# Reshaping a nanobody against the monooxygenase EthA

The target is the FAD-containing monooxygenase EthA from Bradyrhizobium altum.

Target sequence: MDFRERISYRGVMIEGMPNMAYTQGYFRSSWTLRCDLVCDWVCRLLAHMREHGHAEVRPIVAAADAGMQRLSWIEADNFNAGYVLRAQDAMFGQGDRQPWRHDMEYAEERVALTAASLQDDALAYR

Starting nanobody, numbered sequentially along the chain: DVQLQASGGGSVQAGGSLRLSCVASQNLPDNVLTGWYRQVPGSQRERVALIARDVTLYAGSVEGRFTISRDNAKNSIYLQMNNLKPEDSAVYYCRALEYGSYWGQGTQVTVSS

The predicted pose of the binder on its target:
């Protein structure tokens, strides 16, 4: 599957890609706030994997989400800088619902990432 | 489509209490991000409280006075509002953010001084 055909998992991981997390800051607020959230979530994920003996994790679109609408990685109403818009053709996308959609708002993401279950049908462990 | 129905608004004197309810048309998993927002005419909608599982967040102006809670068996989210102030007067909306930004019908809260 082409990288551009993949979708983001919670704005942290990419569908089908194992053992990979990325950081992206908020475009309209402090960049480091999101980095802190992502790092905290990754640490929780690694602790979970160690506790359960998992060596690999990858996001997989579950059957319940197979029909979701695919959206651009960054929606135009969230941020509209020329260099971001030019990059979207080369980027992965997102889905229209959690865990495949991210709202790029700190308060919402703080609650959502803190509450996210690591026993998630969208996460395949090996 | 998930539909959300907010209720429990009304008129109350300052210092009083109200409990808002929001019922979802479909079962929402307990880790789905949901919350309460409010809007005064002429202003932008503002976040009041959020919940997913047992994780909560409150606006500073309501912290200590409002409590968000969830009853998964009833597919419902509640906002207990205590020690109400005139500035809490607004239309209150509930929302489930993980299922396509669904907004509930608002319920009017009016607090008299």
């Amino acid at each position: 599957m082409d990288f551009r055909e993949r979708i983001s998992y919670r704005g942290v991981m990419i569908e089908g890609m194992p053992n990979m997390a990325y950081t992206q800051g908020y475009f309209r607020s402090s960049w480091t706030l999101r980095c802190d959230l992502v790092c905290d979530w990754v640490c929780r994920l690694l602790a979970h994997m160690r506790e359960h003996g998992h060596a690999e994790v990858r996001p997989i679109v579950a059957a319940a989400d197979a029909g979701m609408q695919r959206l651009s990685w960054i929606e135009a109403d969230n941020f509209n800088a020329g260099y971001v818009l030019r990059a979207q053709d080369a980027m992965f996308g997102q889905g229209d619902r959690q865990p495949w959609r991210h709202d790029m708002e700190y308060a919402e993401e703080r609650v959502a990432l803190t509450a996210a279950s690591l026993q998630d049908d969208a996460l395949a462990y090996r | 489509d998930v539909q959300l129905q907010a209720s429990g608004g009304g008129s109350v004197q300052a210092g009083g209490s109200l409990r808002l309810s929001c019922v979802a048309s479909q079962n929402l998993p307990d880790n789905v991000l949901t919350g309460w927002y409010r809007q005064v005419p002429g202003s932008q909608r503002e976040r009041v409280a959020l919940i997913a599982r047992d994780v909560t967040l409150y606006a500073g102006s309501v912290e200590g006075r409002f409590t968000i809670s969830r009853d998964n068996a009833k597919n419902s989210i509640y906002l207990q509002m205590n020690n109400l102030k005139p500035e809490d007067s607004a239309v209150y909306y509930c929302r489930a953010l993980e299922y396509g930004s669904y907004w509930g019908q608002g319920t009017q809260v009016t607090v008299s001084s």

Every structure and binding outcome here is a computed prediction rather than a measurement.

## p.Ala52Val

Is binding worse or better with p.Ala52Val? Far worse, by prediction. Ala52, in the binder's CDR2, just grazes the target's helical Val111 and Ala115, and with valine no reliable complex emerges. The branched side chain probably lacks room, and the starting sequence remains the working design.

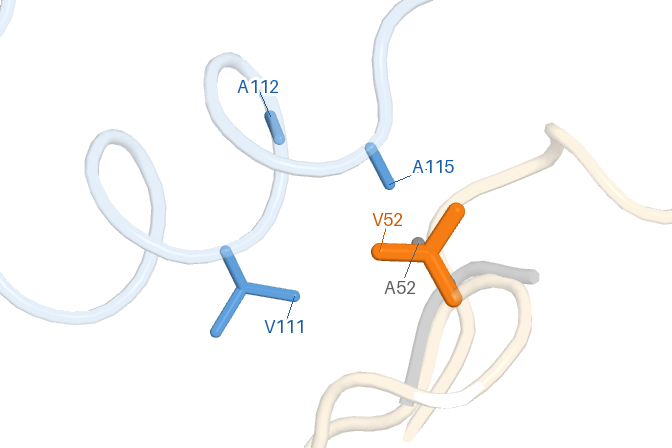
Close-up of p.Ala52Val, old side chain gray and new orange, with target Val111, Ala112 and Ala115 in blue. These views use one predicted model apiece and draw its polar contacts as dashes; the text goes by what most predictions agree on, which may be fewer bonds.

## p.Val55Leu

Does p.Val55Leu favour binding or disfavour it? It is predicted to disfavour it strongly. CDR2's Val55 rests against target Val111, Thr114 and Ala115. Leucine is also hydrophobic but reaches further, which may explain why the model cannot settle on a binding pose.

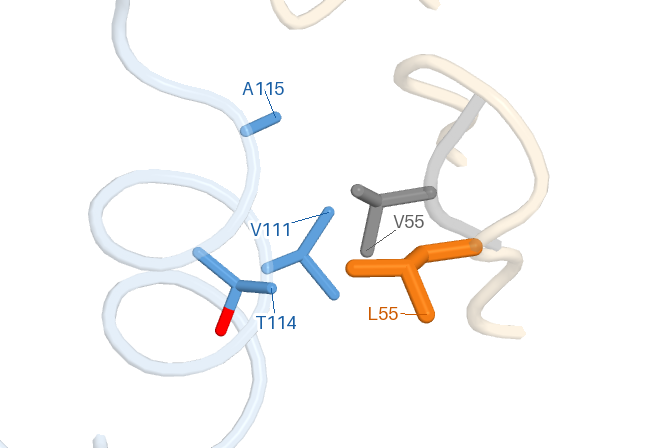
Close-up of p.Val55Leu with target Val111, Thr114 and Ala115.

## p.Ser101Gln

Imagine the working design with only p.Ser101Gln changed: how would its affinity compare? Predicted affinity is comparable. This CDR3 serine brushes target Arg101, and glutamine brushes Asp103 as well. Such glancing contacts seem to add little, so serine stays.

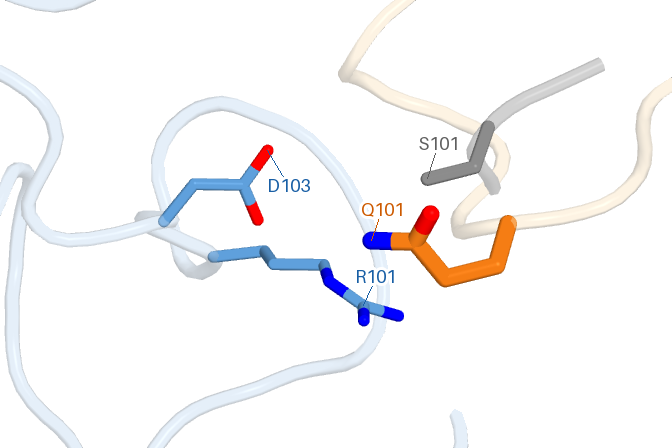
Close-up of p.Ser101Gln with target Arg101 and Asp103.

## p.Ala52Arg

Is binding worse or better with p.Ala52Arg? Much worse, the model says, with no dependable pose. Arginine puts a long, charged chain where alanine's methyl sits near target Val111 and Ala115, probably too tight and nonpolar a spot for it.

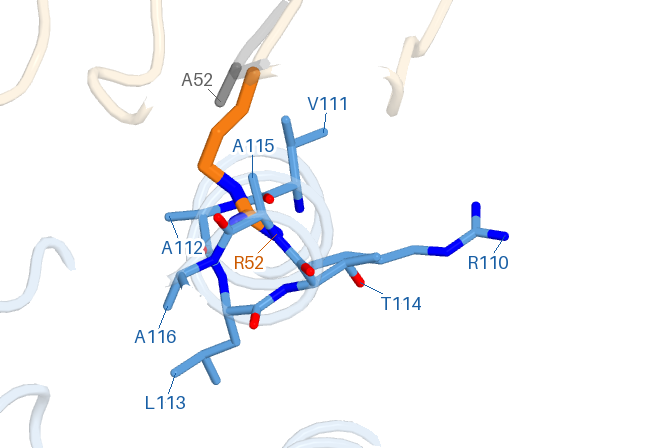
Close-up of p.Ala52Arg, overlaid on the earlier pose, with target Arg110 through Ala116.

## p.Ala52Trp

Does p.Ala52Trp help binding or hinder it? The prediction is a severe setback, again without a credible complex. Tryptophan is uncharged and largely hydrophobic, so together with valine and arginine it points to size as the problem beside the target helix.

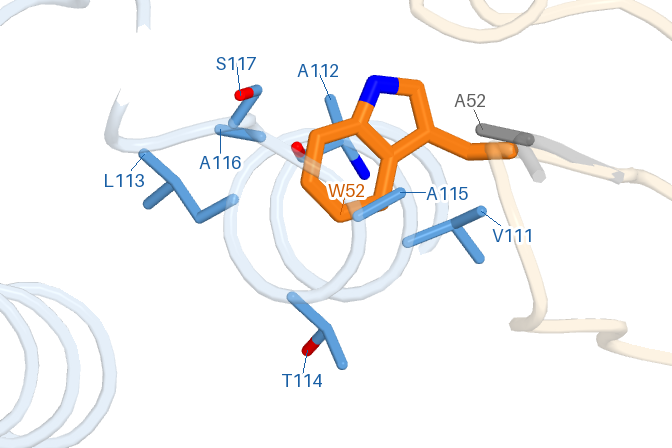
Close-up of p.Ala52Trp, overlaid on the earlier pose, with target Val111 through Ser117.

## p.Gly100Tyr

How would a version differing only by p.Gly100Tyr compare? Its predicted affinity is higher, and it becomes the working design. CDR3's glycine only skims target Asp96 and Arg101, whereas tyrosine lies against Asp96 and Arg97, plausibly giving that loop a broad surface to lean on.

Other contacts shift too. Binder Leu33 reaches target Ala112 and binder Leu57 reaches target Arg110, while binder Val55 leaves target Ala115. The salt bridge to target Glu108 passes from the binder's Arg47 to its Arg95.

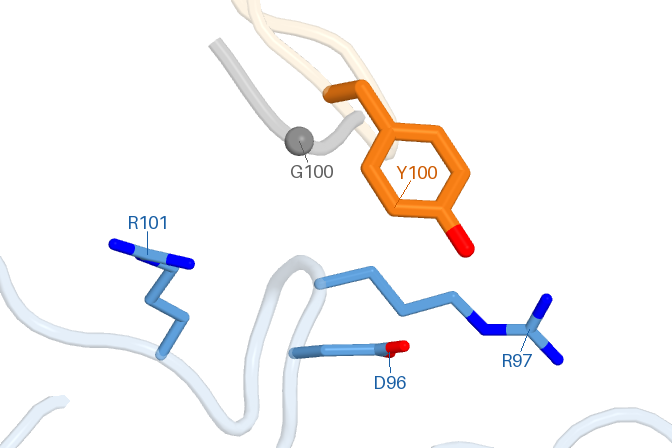
Close-up of p.Gly100Tyr with target Asp96, Arg97 and Arg101.

## p.Val55Met

Is binding worse or better with p.Val55Met? Worse, as modelled. Valine touches target Val111 and Thr114, but methionine keeps only Thr114. As with leucine, a longer side chain seems to fit the helix less well than compact valine.

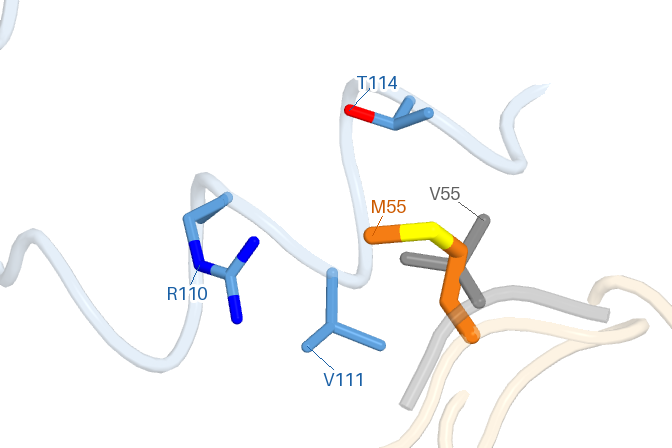
Close-up of p.Val55Met with target Arg110, Val111 and Thr114.

## p.Arg53Leu

Does p.Arg53Leu favour binding or disfavour it? Neither, the prediction suggests. CDR2's Arg53 packs against target Ala115 and hydrogen-bonds to its backbone, but sits near the similarly positive target Arg44. Leucine keeps the packing and sheds both bond and repulsion, which may cancel out. Arginine stays.

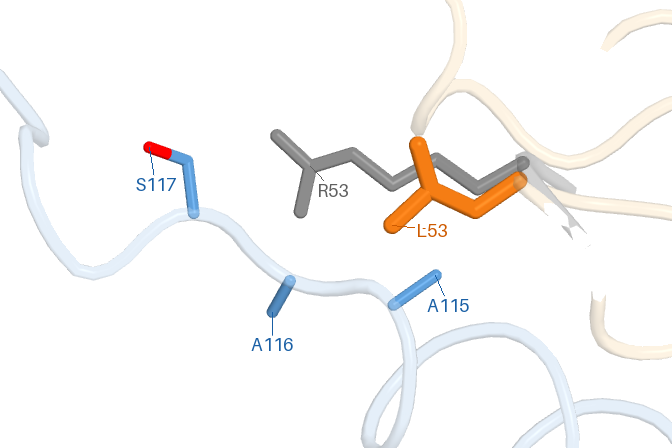
Close-up of p.Arg53Leu with target Ala115, Ala116 and Ser117.

## p.Leu50Gly + p.Thr56Asn + p.Tyr99Phe

Imagine making p.Leu50Gly + p.Thr56Asn + p.Tyr99Phe together: how would affinity compare? It is predicted to be far lower, with no trustworthy pose. Beforehand, CDR2's Leu50 covers target Ala107, Glu108 and Val111, its Thr56 makes a backbone hydrogen bond to target Arg110, and CDR3's Tyr99 engages target Arg97 and Gln98. Stripping away leucine's side chain is a plausible cause, but the replacements cannot be separated.

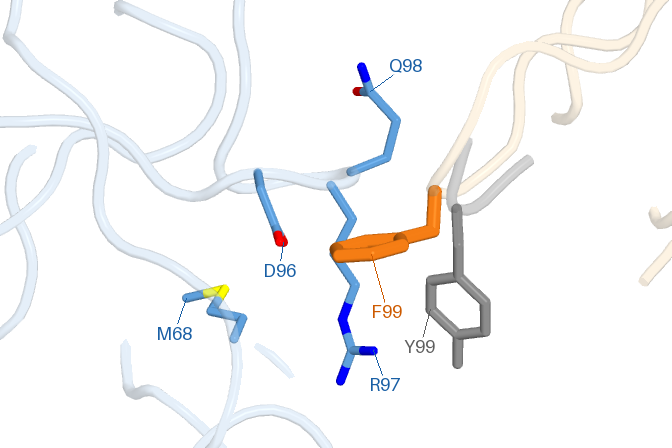
Close-up of p.Tyr99Phe, overlaid on the earlier pose, with target Met68, Asp96, Arg97 and Gln98.

## p.Ser101Asn

Is binding worse or better with p.Ser101Asn? Predicted binding is worse. Serine now has no lasting target contact, and asparagine merely grazes target Asp77 and Arg101. The cost may be indirect: although binder Arg47 regains its salt bridge, binder Tyr99 loses its backbone bond to target Gln98, and binder Leu33 and Leu57 lose some helix packing.

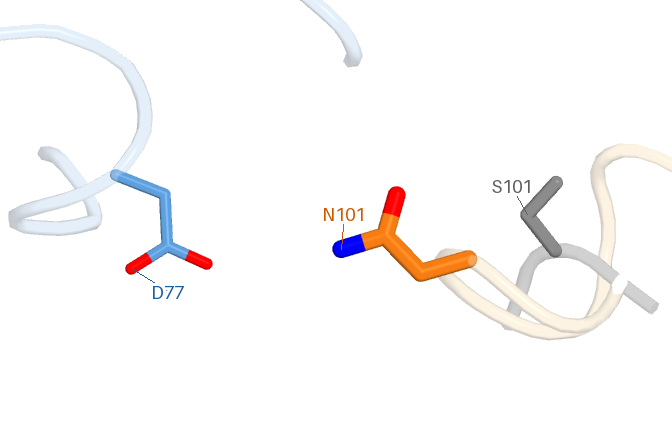
Close-up of p.Ser101Asn with target Asp77, the old binder overlaid on the new pose.

## p.Tyr100Arg

Does p.Tyr100Arg favour binding or disfavour it? The model says it disfavours it. Tyrosine's packing against target Asp96 and Arg97 disappears, and arginine finds no stable partner despite the nearby aspartate. Binder Leu33 and Leu97 also lose contacts. The ring appears more useful here than a positive charge.

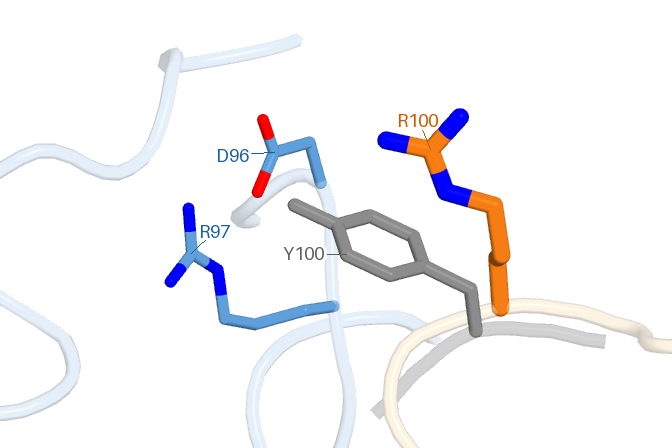
Close-up of p.Tyr100Arg with target Asp96 and Arg97.

## p.Tyr99Glu

How would a version differing only by p.Tyr99Glu compare? Its computed affinity is roughly unchanged. Glutamate, like tyrosine, leans on target Arg97 and keeps the backbone-to-backbone hydrogen bond with target Gln98, which needs no particular side chain. Tyrosine stays.

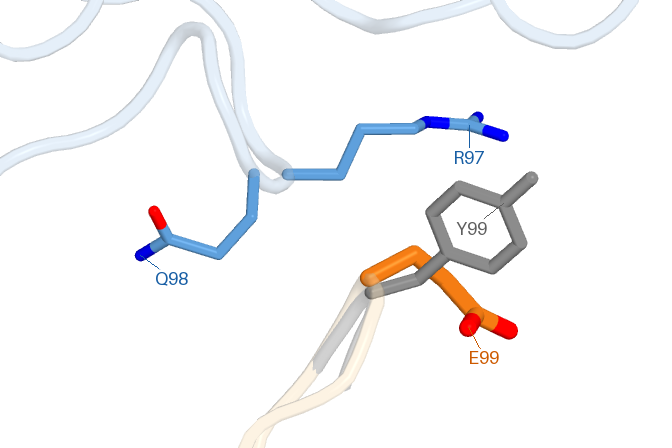
Close-up of p.Tyr99Glu with target Arg97 and Gln98.

## p.Ala52Trp, with Tyr100 present

Is binding worse or better with p.Ala52Trp now that the binder carries Tyr100? Far worse again, by prediction, and no convincing complex forms. Alanine still only grazes target Val111 and Ala115, and the CDR3 change apparently opens no room here.

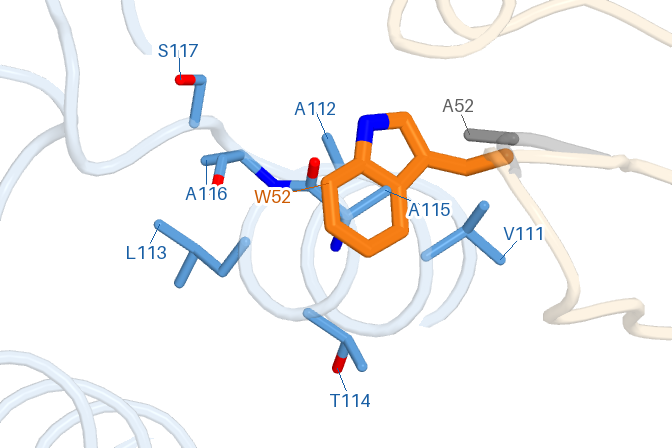
Close-up of p.Ala52Trp, overlaid on the working design's pose, with target Val111 through Ser117.

## p.Leu97Tyr

Does p.Leu97Tyr favour binding or disfavour it? It is predicted to favour it, and joins the working design. This CDR3 leucine packs only against target Gln98. Tyrosine extends that packing to Asp103 and Met104 and hydrogen-bonds to Gln98 and Asp103. A ring tipped with a hydroxyl seems well matched to this partly polar loop.

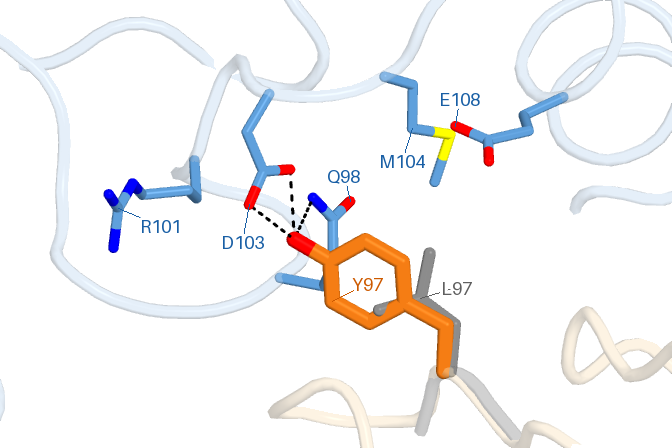
Close-up of p.Leu97Tyr with target Gln98, Arg101, Asp103, Met104 and Glu108.

## p.Leu50Asp

Imagine changing only p.Leu50Asp: how would affinity compare? It is expected to be much lower, and no reliable pose is found. Leucine lies against target Glu108 and Val111, so aspartate probably both forfeits hydrophobic packing and presses a negative charge against another.

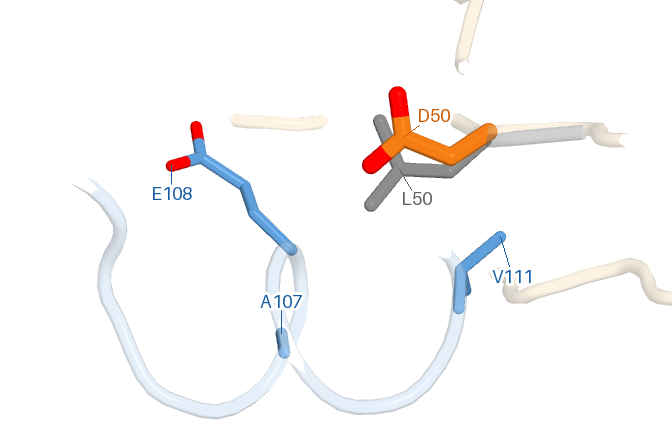
Close-up of p.Leu50Asp, overlaid on the earlier pose, with target Ala107, Glu108 and Val111.

## p.Tyr97Ser + p.Tyr99His + p.Tyr100Glu

Is binding worse or better with p.Tyr97Ser + p.Tyr99His + p.Tyr100Glu? Far worse, as computed. Binder Ser97 merely brushes target Asp103, giving up tyrosine's hydrogen bonds and packing. Binder His99 still meets target Arg97 but loses the backbone bond to Gln98, and binder Glu100 holds no lasting contact. CDR3's grip on the loop largely dissolves, though no single replacement can be blamed.

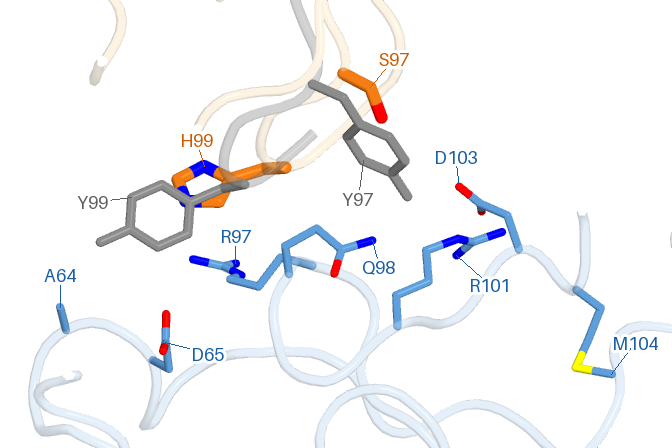
Close-up of p.Tyr97Ser and p.Tyr99His with target Arg97, Gln98, Asp103 and Met104 among the residues drawn.

## p.Asn31Asp + p.Thr34Met + p.Glu98Phe

Does p.Asn31Asp + p.Thr34Met + p.Glu98Phe favour binding or disfavour it? The prediction favours it, and all three enter the working design. In CDR1, Asn31 rests on target Ala115, whereas aspartate rests on Ala116 and hydrogen-bonds to the backbone of Ser117. Binder position 34 has no lasting target contact either way, and position 98 only skims target Gln98. Binder Val55 regains target Ala115. The new bond is an appealing explanation, but the credit belongs to the set.

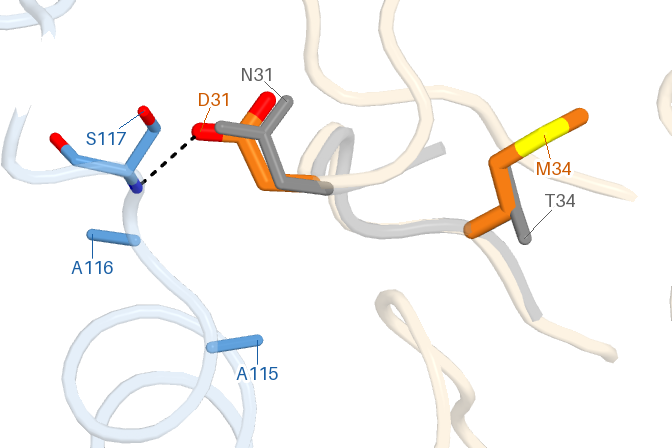
Close-up of p.Asn31Asp and p.Thr34Met with target Ala115, Ala116 and Ser117.

## p.Asp31Ile

How would a version differing only by p.Asp31Ile compare? Its predicted affinity is far lower. Isoleucine's side chain cannot hydrogen-bond to the backbone of target Ser117, and it only brushes that residue and Ala115. A new bond from binder Tyr100 to target Arg97 does not compensate, suggesting that position 31 needs a polar group.

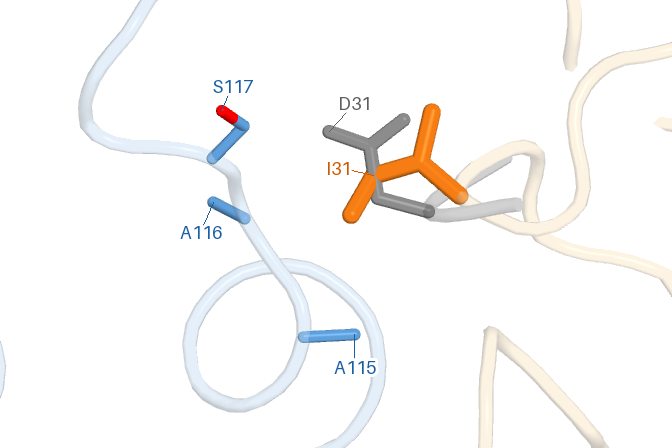
Close-up of p.Asp31Ile with target Ala115, Ala116 and Ser117.

## p.Arg95His

Is binding worse or better with p.Arg95His? Neither; predicted binding is about the same. CDR3's Arg95 forms a salt bridge with target Glu108, while histidine makes no lasting contact. The contacts do not explain why that loss costs so little. Arginine stays.

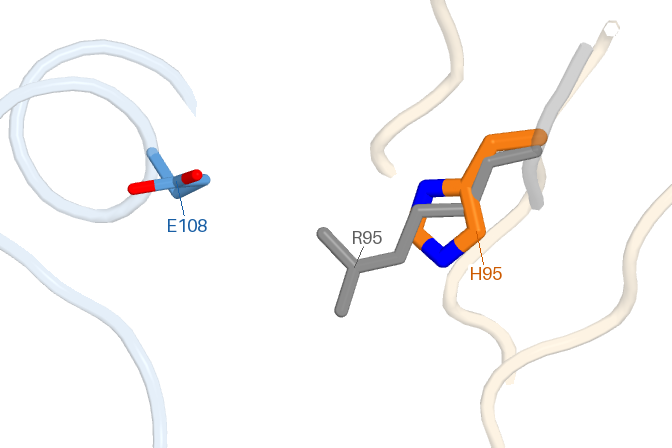
Close-up of p.Arg95His with target Glu108.

## What this target wants from a binder

The best design overall carries p.Asn31Asp + p.Thr34Met + p.Leu97Tyr + p.Glu98Phe + p.Gly100Tyr. It is predicted to bind far better than the starting nanobody, with a confidently modelled interface.

Final sequence: DVQLQASGGGSVQAGGSLRLSCVASQNLPDDVLMGWYRQVPGSQRERVALIARDVTLYAGSVEGRFTISRDNAKNSIYLQMNNLKPEDSAVYYCRAYFYYSYWGQGTQVTVSS

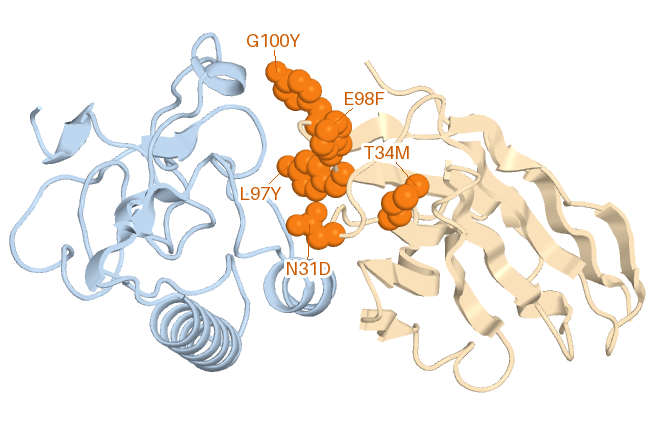
The whole final complex, target pale blue and binder pale orange, with side chains that differ from the start as orange spheres.

Against the target helix from Ala107 to Ala115, the predictions favour a close hydrophobic fit: leucine at binder position 50, compact valine at 55 and little alanine at 52. Binder Leu33 and Leu57 also pack here, and framework Tyr37 hydrogen-bonds to target Glu108, though these go untested.

On the target loop from Asp96 to Met104, they favour tyrosines at binder positions 97 and 100, the first for hydrogen bonds and packing, the second mainly for packing. Binder position 99 contributes a backbone bond and accepts glutamate. Just past the helix, they favour a polar side chain, here aspartate, at binder position 31 to meet the backbone of target Ser117. The binder's Arg53 and Arg95 each appear replaceable.

The predictions argue against extra bulk at binder positions 52 and 55, negative charge at 50, isoleucine at 31, arginine at 100, asparagine at 101, and removing the CDR3 tyrosines together.